Substitutions in an antibody Fv directed at a FeoA domain

The target was a FeoA domain from Eubacteriales, a member of a small protein family associated with bacterial ferrous iron uptake. The site covered a group of strands, the N-terminus and neighbouring helices, where exposed hydrophobic side chains lay among lysines and arginines.

Target sequence: MPLNLADKNKIYIIQRIVGNKDMVHRLQSLGFVVGSKISVLSEINENYVVVIKDIKIGLAKEYVKRIIVA

Starting Fv: VH: EVQLVQSGAEVKKPGASVKVSCKASGYTFTNFVIHWVRQAPGQGLEWIGGILPLNGDTKYRQKFQGRVTMTADTSTSTVYMELSSLRSEDTAVYYCARYSQVQDGDGTVQLEMVWGQGTLVTVSS VL: DVQVTQSPSSLSASVGDRVTITCRSSQSDDDDDDDDIMSWYLHKPGKAPQLLIYEDSNRTSGVPDRFSGSGSGTDFTLTISSLQPEDFATYYCMQEYYDPITFGQGTKVEIK

The predicted pose of the binder on its target:
């Protein structure tokens, strides 16, 4: 499921990242790589605070919906 | 290389149970969902459910809820799908499958789907 | 659940024909975007399904360029530009973006 539909404060594993080569590369350079643990702390007005590698990152829904988790 | 190897064909009577195994190799077993899909004769592909071996989290299609159980054994890198209260309409080829996302040598991202070889389960009286 | 409706259910064609198969998805939550994504599978009896197209239009490795995928929103198309003898099979579209994964009903492509 896309990360924007995930339960908050639950640890998920990134299964794949959807999008063109540039989008995938951009997310990977920020640390969003397949097999990594990720969680959503909060969502306000389609902006998400996510935790990846113990770092909190703010992402717009446009990016969050491209991260497929399980 | 990612491989999924399934247990052999089974013949069962109505009301029995079947447990199909899927042994995985070539990747970090715990981190990726294994899906189960079946195809009955003359029918389309049907998703049954999936399991994340890391924590044993499962999702089942509602139609199978209460009859299917998926488990994972991390020590053998094997997932199991057990279907109970078998009926003749459960006769199908059962597949395990996993997505793999890889980069080519030039950096091109490529999605691959790895399927097990399939397990024929026949339910007959 | 997202439903995927595939058409036609079967077709008869000759080698060299152009074949077009369509899928329509029902979204359970309209995110108002181009992120609806579709995969296309080829399936022959006795073999595991083969992924042809992922994320609407991307061919997997080793898939000939006569296979192309297109579409956006809820409408998706698989096209085979010149049908070959090995292309007679059943084709499925599949969505895996939302849970649960759902398949189209399949399109059986038969030799005329």
């Amino acid at each position: 499921m896309p990360l924007n539909l995930a339960d908050k404060n639950k640890i998920y594993i990134i299964q794949r990242i959807v999008g063109n080569k540039d989008m995938v590369h951009r997310l990977q350079s920020l640390g969003f790589v397949v097999g990594s643990k990720i969680s959503v702390l909060s969502e306000i007005n389609e902006n998400y605070v996510v935790v990846i590698k113990d770092i909190k990152i703010g992402l717009a829904k446009e990016y969050v919906k491209r991260i497929i988790v399980a | 290389e990612v491989q999924l190897v399934q247990s052999g064909a089974e013949v069962k009577k109505p009301g029995a149970s079947v447990k199909v195994s899927c042994k995985a190799s070539g990747y970090t077993f715990t981190n990726f969902v294994i899906h189960w899909v079946r195809q009955a004769p003359g029918q389309g592909l049907e998703w049954i459910g999936g399991i994340l071996p890391l924590n044993g989290d499962t999702k089942y299609r509602q139609k199978f809820q209460g009859r299917v159980t998926m488990t994972a054994d991390t020590s053998t890198s094997t997932v199991y799908m057990e279907l109970s209260s078998l009926r003749s309409e459960d006769t199908a080829v059962y597949y395990c499958a996993r997505y793999s996302q890889v980069q080519d040598g030039d950096g091109t991202v490529q999605l691959e789907m790895v399927w097990g070889q399939g397990t024929l389960v026949t339910v007959s009286s | 659940d997202v439903q995927v409706t595939q058409s036609p259910s079967s077709l008869s064609a000759s080698v060299g024909d152009r074949v077009t198969i369509t899928c329509r998805s029902s979204q359970s939550d309209d995110d108002d975007d181009d992120d609806d994504i579709m995969s296309w599978y080829l399936h022959k009896p006795g073999k595991a399904p083969q992924l042809l197209i992922y994320e609407d239009s991307n061919r997997t490795s080793g898939v000939p360029d006569r296979f192309s995928g297109s579409g956006s929103g809820t409408d998706f198309t698989l096209t085979i530009s010149s049908l070959q003898p090995e292309d007679f099979a059943t084709y499925y579209c599949m969505q895996e973006y939302y849970d649960p994964i759902t398949f189209g009903q399949g399109t059986k492509v038969e030799i005329k």

Binder residues are marked HC (heavy chain) or LC (light chain), and unmarked residues belong to the target. Numbering is sequential along each chain and follows no antibody scheme. Nothing was assayed, so all structures and effects on binding were model predictions.

In the starting complex, the heavy-chain loops met the region around I13 and Q15 and reached the helix bearing V24 and Q28. The light chain covered V18 and the N-terminus and placed acidic side chains against R16, K61, K65 and R66. Each candidate was built on the best design so far and compared with it, and its substitutions were retained only where stated.

1. LC D33R + LC I37T altered two CDR-L1 residues: LC D33 had formed a salt bridge with K65, and LC I37 had rested against V18. With this pair, predicted binding came out about equal to that of the starting design. Neither new residue kept a steady contact, which suggested that both original interactions were dispensable.

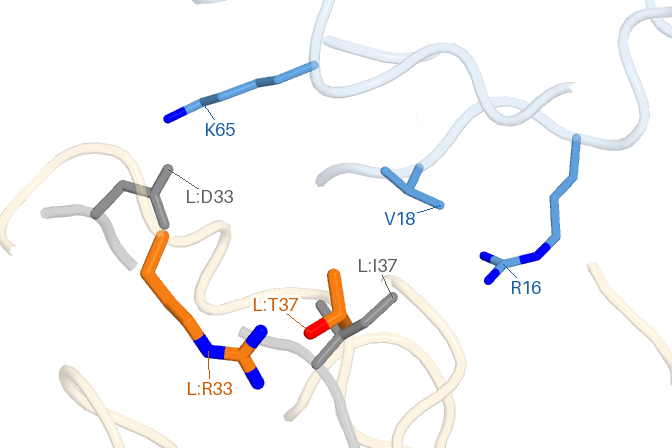
LC I37T and LC D33R are shown near R16, V18 and K65, with old side chains in gray, new ones in orange and target residues in blue. Each close-up shows one of several predicted models, with close polar atoms joined by dashes; the discussion ignores those that don't recur across predictions.

2. HC L52W + LC D33K + LC E96Q enlarged a leucine that had grazed I13, Q15 and A70, and replaced the acidic partners of K65 and R16, respectively. The combination amounted to a large downgrade in predicted binding. The complex could not be modelled reliably, so the new contacts were unknown. Crowding by tryptophan and loss of negative charge against a basic surface were both plausible causes.

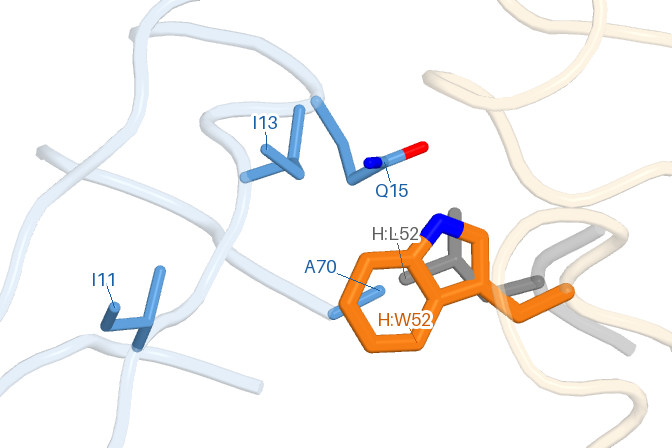
HC L52W is shown with I11, I13, Q15 and A70.

3. HC T108Q lengthened a CDR-H3 residue that had only brushed K21. It had no appreciable effect on modelled binding. The glutamine lay against K21 and LC E96 gained a backbone hydrogen bond to R16, while HC D57 lost its salt bridge with K10. These changes may have offset one another.

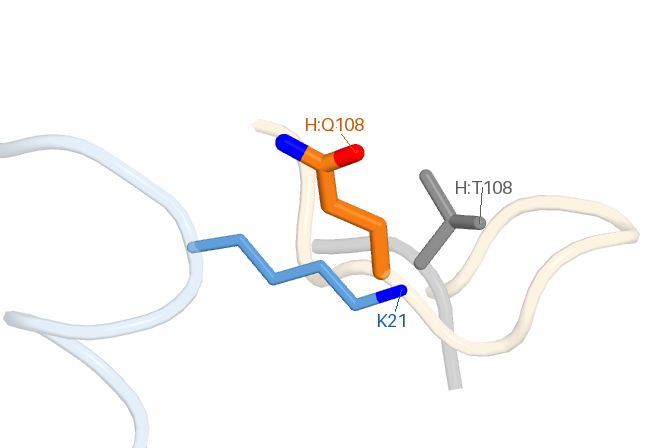
HC T108Q is shown beside K21.

4. HC N31G + LC Y97D replaced an asparagine hydrogen-bonded to Q15 and the G35 backbone, and a tyrosine that had lain against P2 and I68 while bonding to the K65 backbone. The pair appeared detrimental to predicted binding. Glycine kept the Q15 bond, which needed only its backbone, but lost the G35 bond. LC D97 made only marginal contacts, and LC D99 lost its packing with M1. A small charged group was probably a poor substitute for a ring on this nonpolar patch, although the two substitutions were not separated.

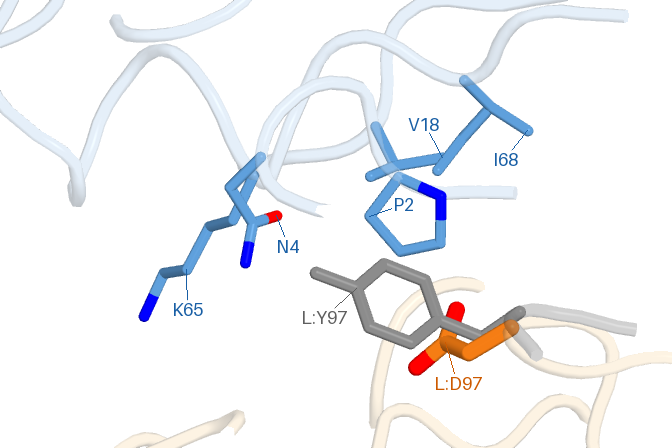
LC Y97D is shown with P2, N4, V18, K65 and I68.

5. HC D106Y + HC T108Q + LC D31S changed two heavy-chain residues at the fringe of K21 and a light-chain aspartate paired with K61. When these were put into the binder, predicted affinity held. HC Q108 only skimmed K21, and the other two had no lasting contact. LC D32 took over the K61 salt bridge, suggesting that neighbouring aspartates in CDR-L1 could cover for each other.

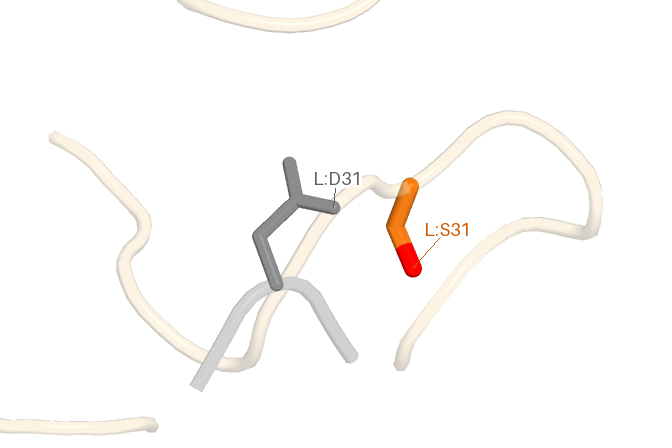
LC D31S is shown with the old binder laid onto the new pose and no target residue close enough to draw.

6. HC V109G + LC Y97D removed a valine that had contacted V24 and the tyrosine that had engaged P2, I68 and K65. Introducing them produced a decline in computed binding. The glycine scarcely reached V24 and Q28, and the aspartate only grazed P2. The HC N31 bond to G35 also disappeared, as did light-chain packing with R16 and M1. Reduced nonpolar contact at two separate patches was a likely explanation.

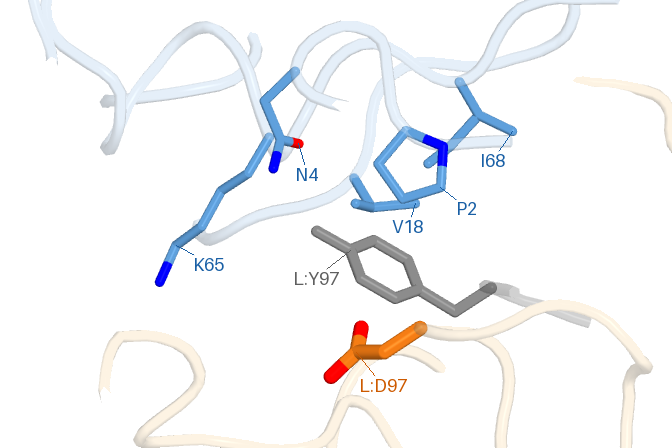
LC Y97D is shown among P2, N4, V18, K65 and I68.

7. HC F32I + HC L52D + LC D33N replaced the ring against V34, the leucine near I13, Q15 and A70, and an aspartate paired with K65. With these substitutions, predicted binding came out weaker than for the best design so far. No dependable binding geometry emerged. A carboxylate beside the nonpolar I13 and A70 may have been costly, but no contacts were available to confirm this.

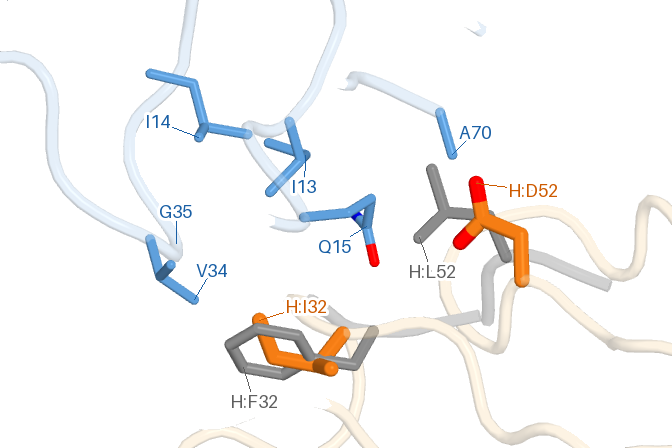
HC F32I and HC L52D are shown with I13, Q15, V34 and A70.

8. LC D31S + LC E96M + LC D99S removed three acids, which had respectively paired with K61, paired and packed with R16, and touched M1. The set was neutral for predicted binding. Neither serine held a contact, HC N31 lost its G35 bond, and LC M96 bonded to R16 through its backbone. LC E55 formed a new salt bridge with R16, which may have compensated for the missing glutamate.

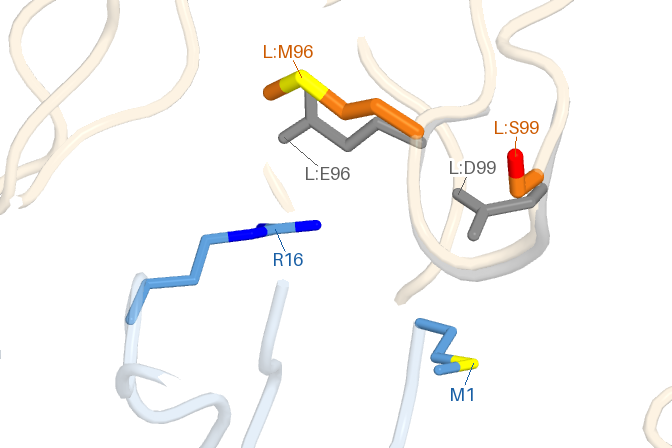
LC E96M and LC D99S are shown with M1 and R16.

9. HC V33N replaced a CDR-H1 valine whose backbone had hydrogen-bonded to Q15. It weakened modelled binding. The asparagine kept the same bond, so the contacts did not explain the result. The branched, nonpolar valine may have supported the loop better, or cost less to shield from water.

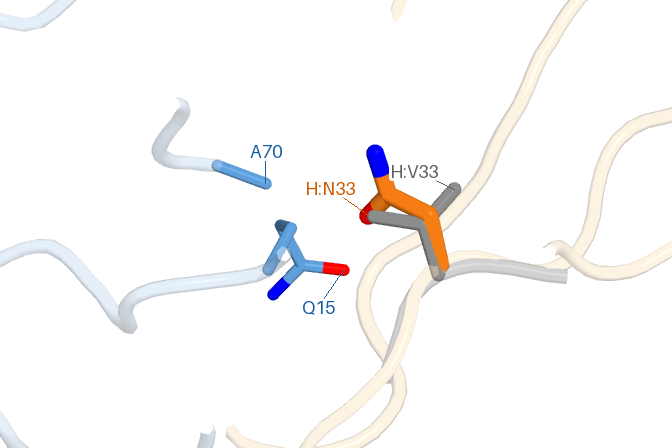
HC V33N is shown with Q15 and A70.

10. HC Q101M + HC Q103G + HC V109F reworked CDR-H3. HC Q101 had contacted R16 and bonded to the I17 backbone, HC Q103 had bonded to Q28, and HC V109 had touched V24. The set appeared inconsequential for predicted binding. Both glutamine hydrogen bonds were lost, but methionine stayed against R16 and phenylalanine covered V24 and Q28. This packing, with new backbone bonds from HC G107 to H25 and LC E96 to R16, plausibly balanced the losses.

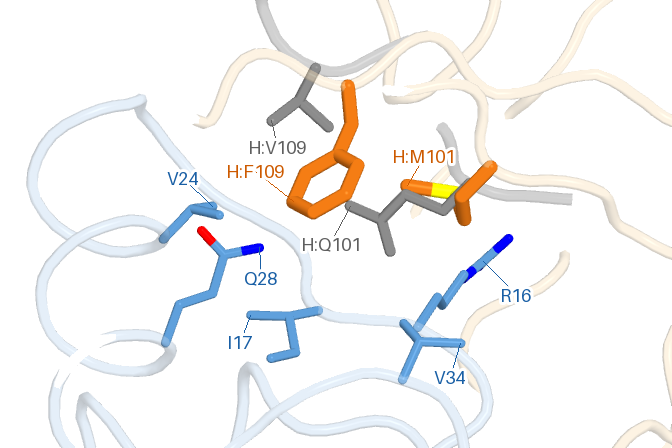
HC Q101M and HC V109F are shown with R16, I17, V24, Q28 and V34.

11. HC V109G + HC Q110W + LC Y97D changed the valine on V24, a glutamine without a steady contact, and the tyrosine on P2, I68 and K65. When these entered the binder, predicted affinity fell. Neither new heavy-chain residue engaged the target, and LC D97 made only glancing contacts. The Fv shifted, gaining some contacts but losing those of HC Q101 with R16 and I17 and of HC N31 with G35. As in candidates 4 and 6, loss of the tyrosine was a likely contributor, though it was not isolated.

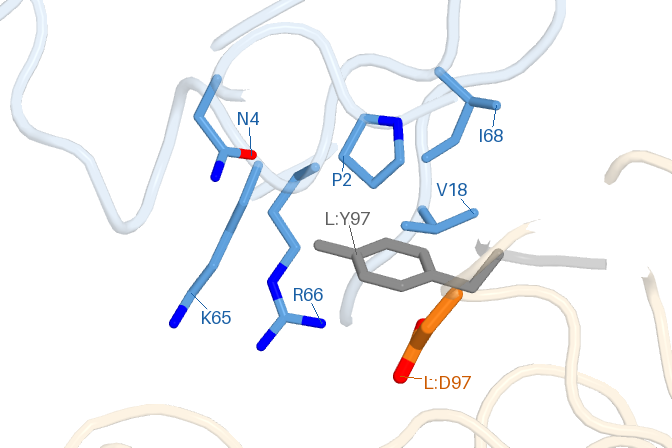
LC Y97D is shown with P2, V18, K65, R66 and I68.

12. LC E96D shortened by one methylene the CDR-L3 glutamate that had packed against R16 and formed a salt bridge with it. Introducing it gave a large improvement in predicted binding, and it was carried forward. Aspartate kept the salt bridge without the packing, and LC E55 also paired with R16. That second bridge had arisen in candidate 8 without a net gain. The advantage therefore probably involved the shorter acid itself, which may have held its charge against the arginine with less strain.

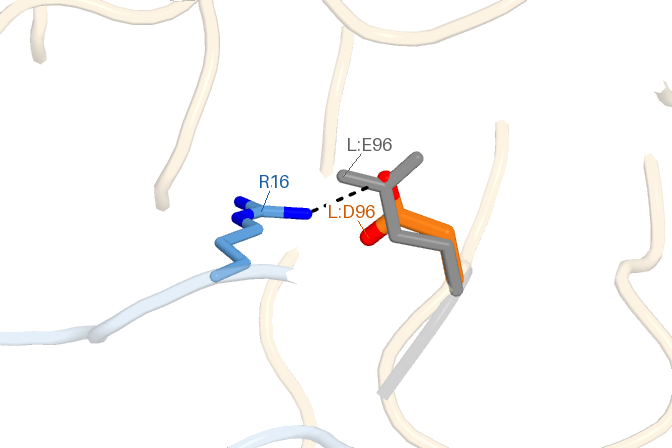
LC E96D is shown beside R16.

13. HC F32H + HC Q101W + HC G107V replaced the ring on V34 and two residues that, in the updated complex, only grazed V34 and H25, respectively. With this set, predicted binding came out weaker than for the best design so far. Tryptophan lay across Q15, R16 and V34, and valine met H25, but histidine made only faint contact and HC D57 lost its K10 salt bridge. Added packing was thus not sufficient, possibly because the bulky indole disturbed the polar surroundings of R16.

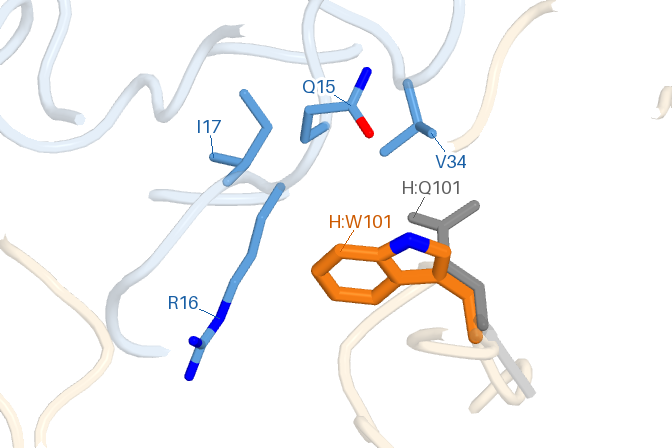
HC Q101W is shown with Q15, R16, I17 and V34.

14. HC L54Y + HC S100L + HC D106S changed a leucine on I13, a serine with no stable contact, and an aspartate that by then paired with K21. The set represented an upgrade in predicted binding, and all three were retained. Tyrosine kept the I13 contact and extended to K37, HC L100 made no steady contact, and HC S106 bonded to K21 through its backbone. The ring's wider reach offered the most visible explanation, although its share could not be separated.

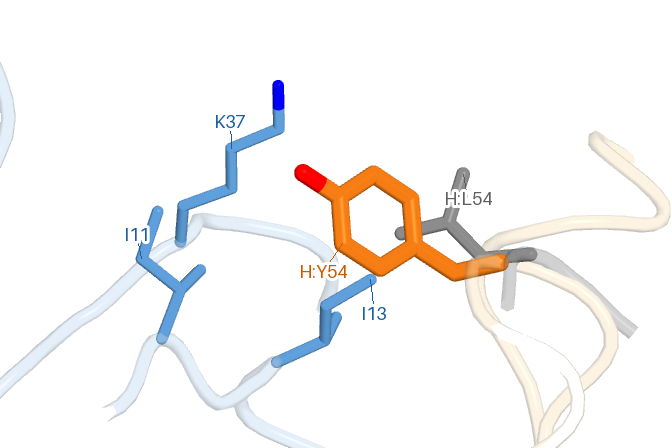
HC L54Y is shown with I11, I13 and K37.

15. HC N31D + LC M38I replaced the asparagine bonded to Q15 and G35 and a methionine with no persistent target contact. The pair left computed binding essentially unchanged. Aspartate kept the backbone bond to Q15 but lost the G35 bond, consistent with its lack of a side-chain donor, and isoleucine added no contact. The G35 bond therefore seemed to contribute little.

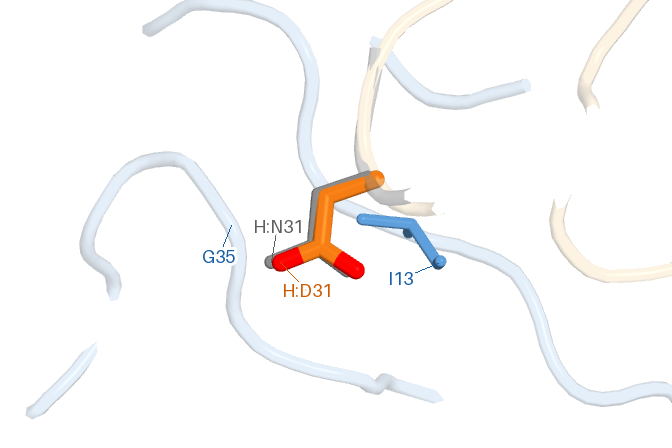
HC N31D is shown with I13 and G35.

16. LC D96E restored glutamate in place of the aspartate paired with R16. It appeared detrimental to modelled binding. Glutamate still formed the salt bridge, so the mere presence of that contact did not explain the difference. Together with candidate 12, this pointed to side-chain length and geometry, since the charge was the same.

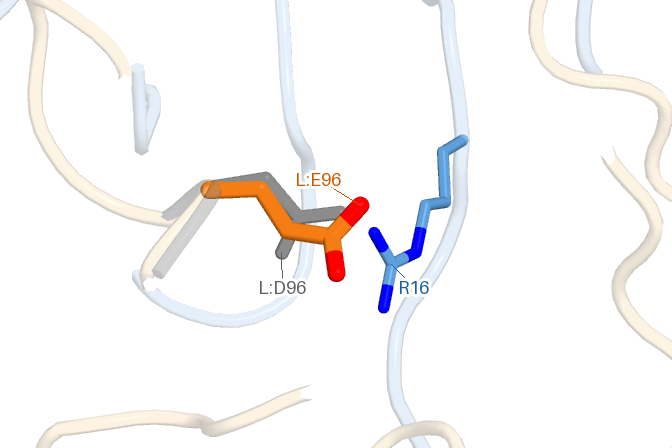
LC D96E is shown beside R16.

17. LC Y98N + LC I101Y replaced a tyrosine resting on L5 and an isoleucine with no steady contact. When both were placed in the binder, predicted affinity rose, and they were carried forward. Asparagine settled against P2, and the new tyrosine hydrogen-bonded to R16. R16 also gained packing from HC Y99 and a backbone bond from LC D96, while HC V33 closed against Q15. Fuller enclosure of R16 probably outweighed the loss of the HC S106 bond to K21 and of salt bridges from LC D33 to K61 and LC D35 to K65.

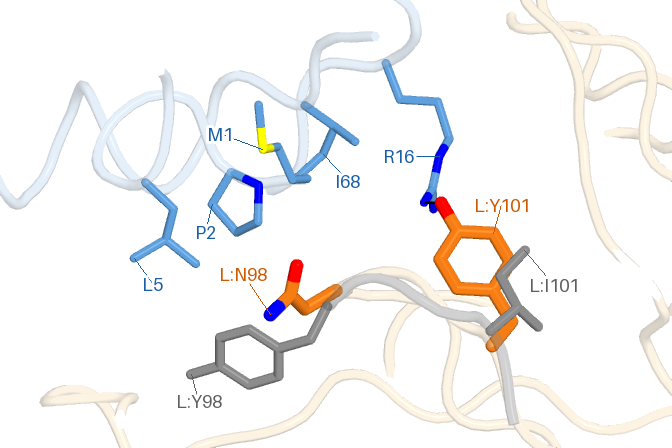
LC Y98N and LC I101Y are shown with M1, P2, L5, R16 and I68.

18. HC F32H exchanged the phenylalanine against V34 for a smaller, more polar ring. Introducing it gave no clear shift in predicted binding, and phenylalanine was kept. Histidine only brushed Q15 and V34, suggesting that close packing there was not essential. The decline in candidate 13 therefore more likely arose from its other substitutions or their combination.

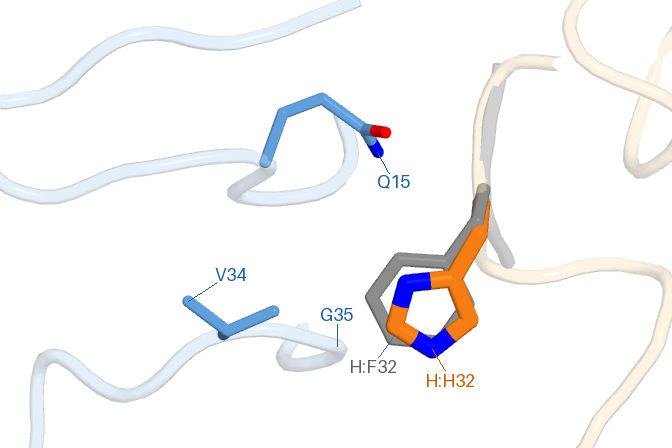
HC F32H is shown with Q15, V34 and G35.

The best design overall was candidate 17, which carried HC L54Y + HC S100L + HC D106S + LC E96D + LC Y98N + LC I101Y. It was predicted to bind far better than the starting Fv, and its interface was modelled with confidence.

Final Fv: VH: EVQLVQSGAEVKKPGASVKVSCKASGYTFTNFVIHWVRQAPGQGLEWIGGILPYNGDTKYRQKFQGRVTMTADTSTSTVYMELSSLRSEDTAVYYCARYLQVQDGSGTVQLEMVWGQGTLVTVSS VL: DVQVTQSPSSLSASVGDRVTITCRSSQSDDDDDDDDIMSWYLHKPGKAPQLLIYEDSNRTSGVPDRFSGSGSGTDFTLTISSLQPEDFATYYCMQDYNDPYTFGQGTKVEIK

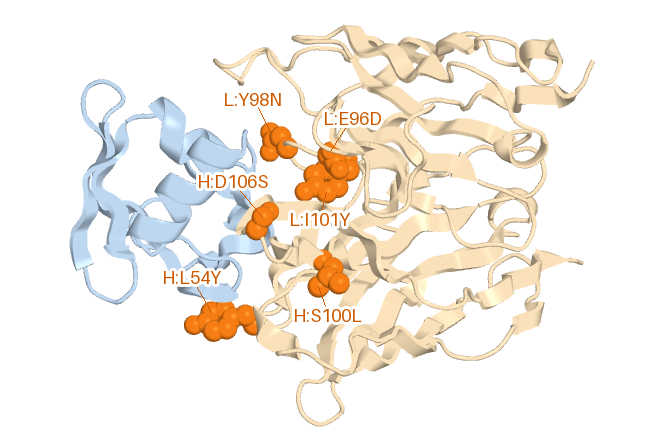
The whole final complex is shown with the target in pale blue, the binder in pale orange and side chains that differ from the start as orange spheres.

Taken together, the predictions favored a binder organized around R16. The clearest preference was for a short acid at LC 96, where aspartate outperformed glutamate in both directions of exchange. In the final model, a hydrogen-bonding tyrosine at LC 101 and packing from HC Y99 and HC L111 completed this site. Along the same strand, the predictions favored valine over asparagine at HC 33 beside Q15, and supported leucine at HC 52 against I13 and A70 and tyrosine at HC 54 across I13 and K37. They also supported keeping tyrosine at LC 97 against P2 and I68. The evidence for HC 52, HC 54, LC 97 and LC 101 came only from combined substitutions.

The predictions disfavored candidates with aspartate at LC 97, tryptophan or aspartate at HC 52, or added bulk at HC 101 and HC 107 together. Individual CDR-L1 salt bridges to K61 and K65, the G35 hydrogen bond and several CDR-H3 contacts could be given up at little predicted cost. The favored binder kept nonpolar side chains on the hydrophobic patches and surrounded R16 with a short carboxylate and aromatic neighbours.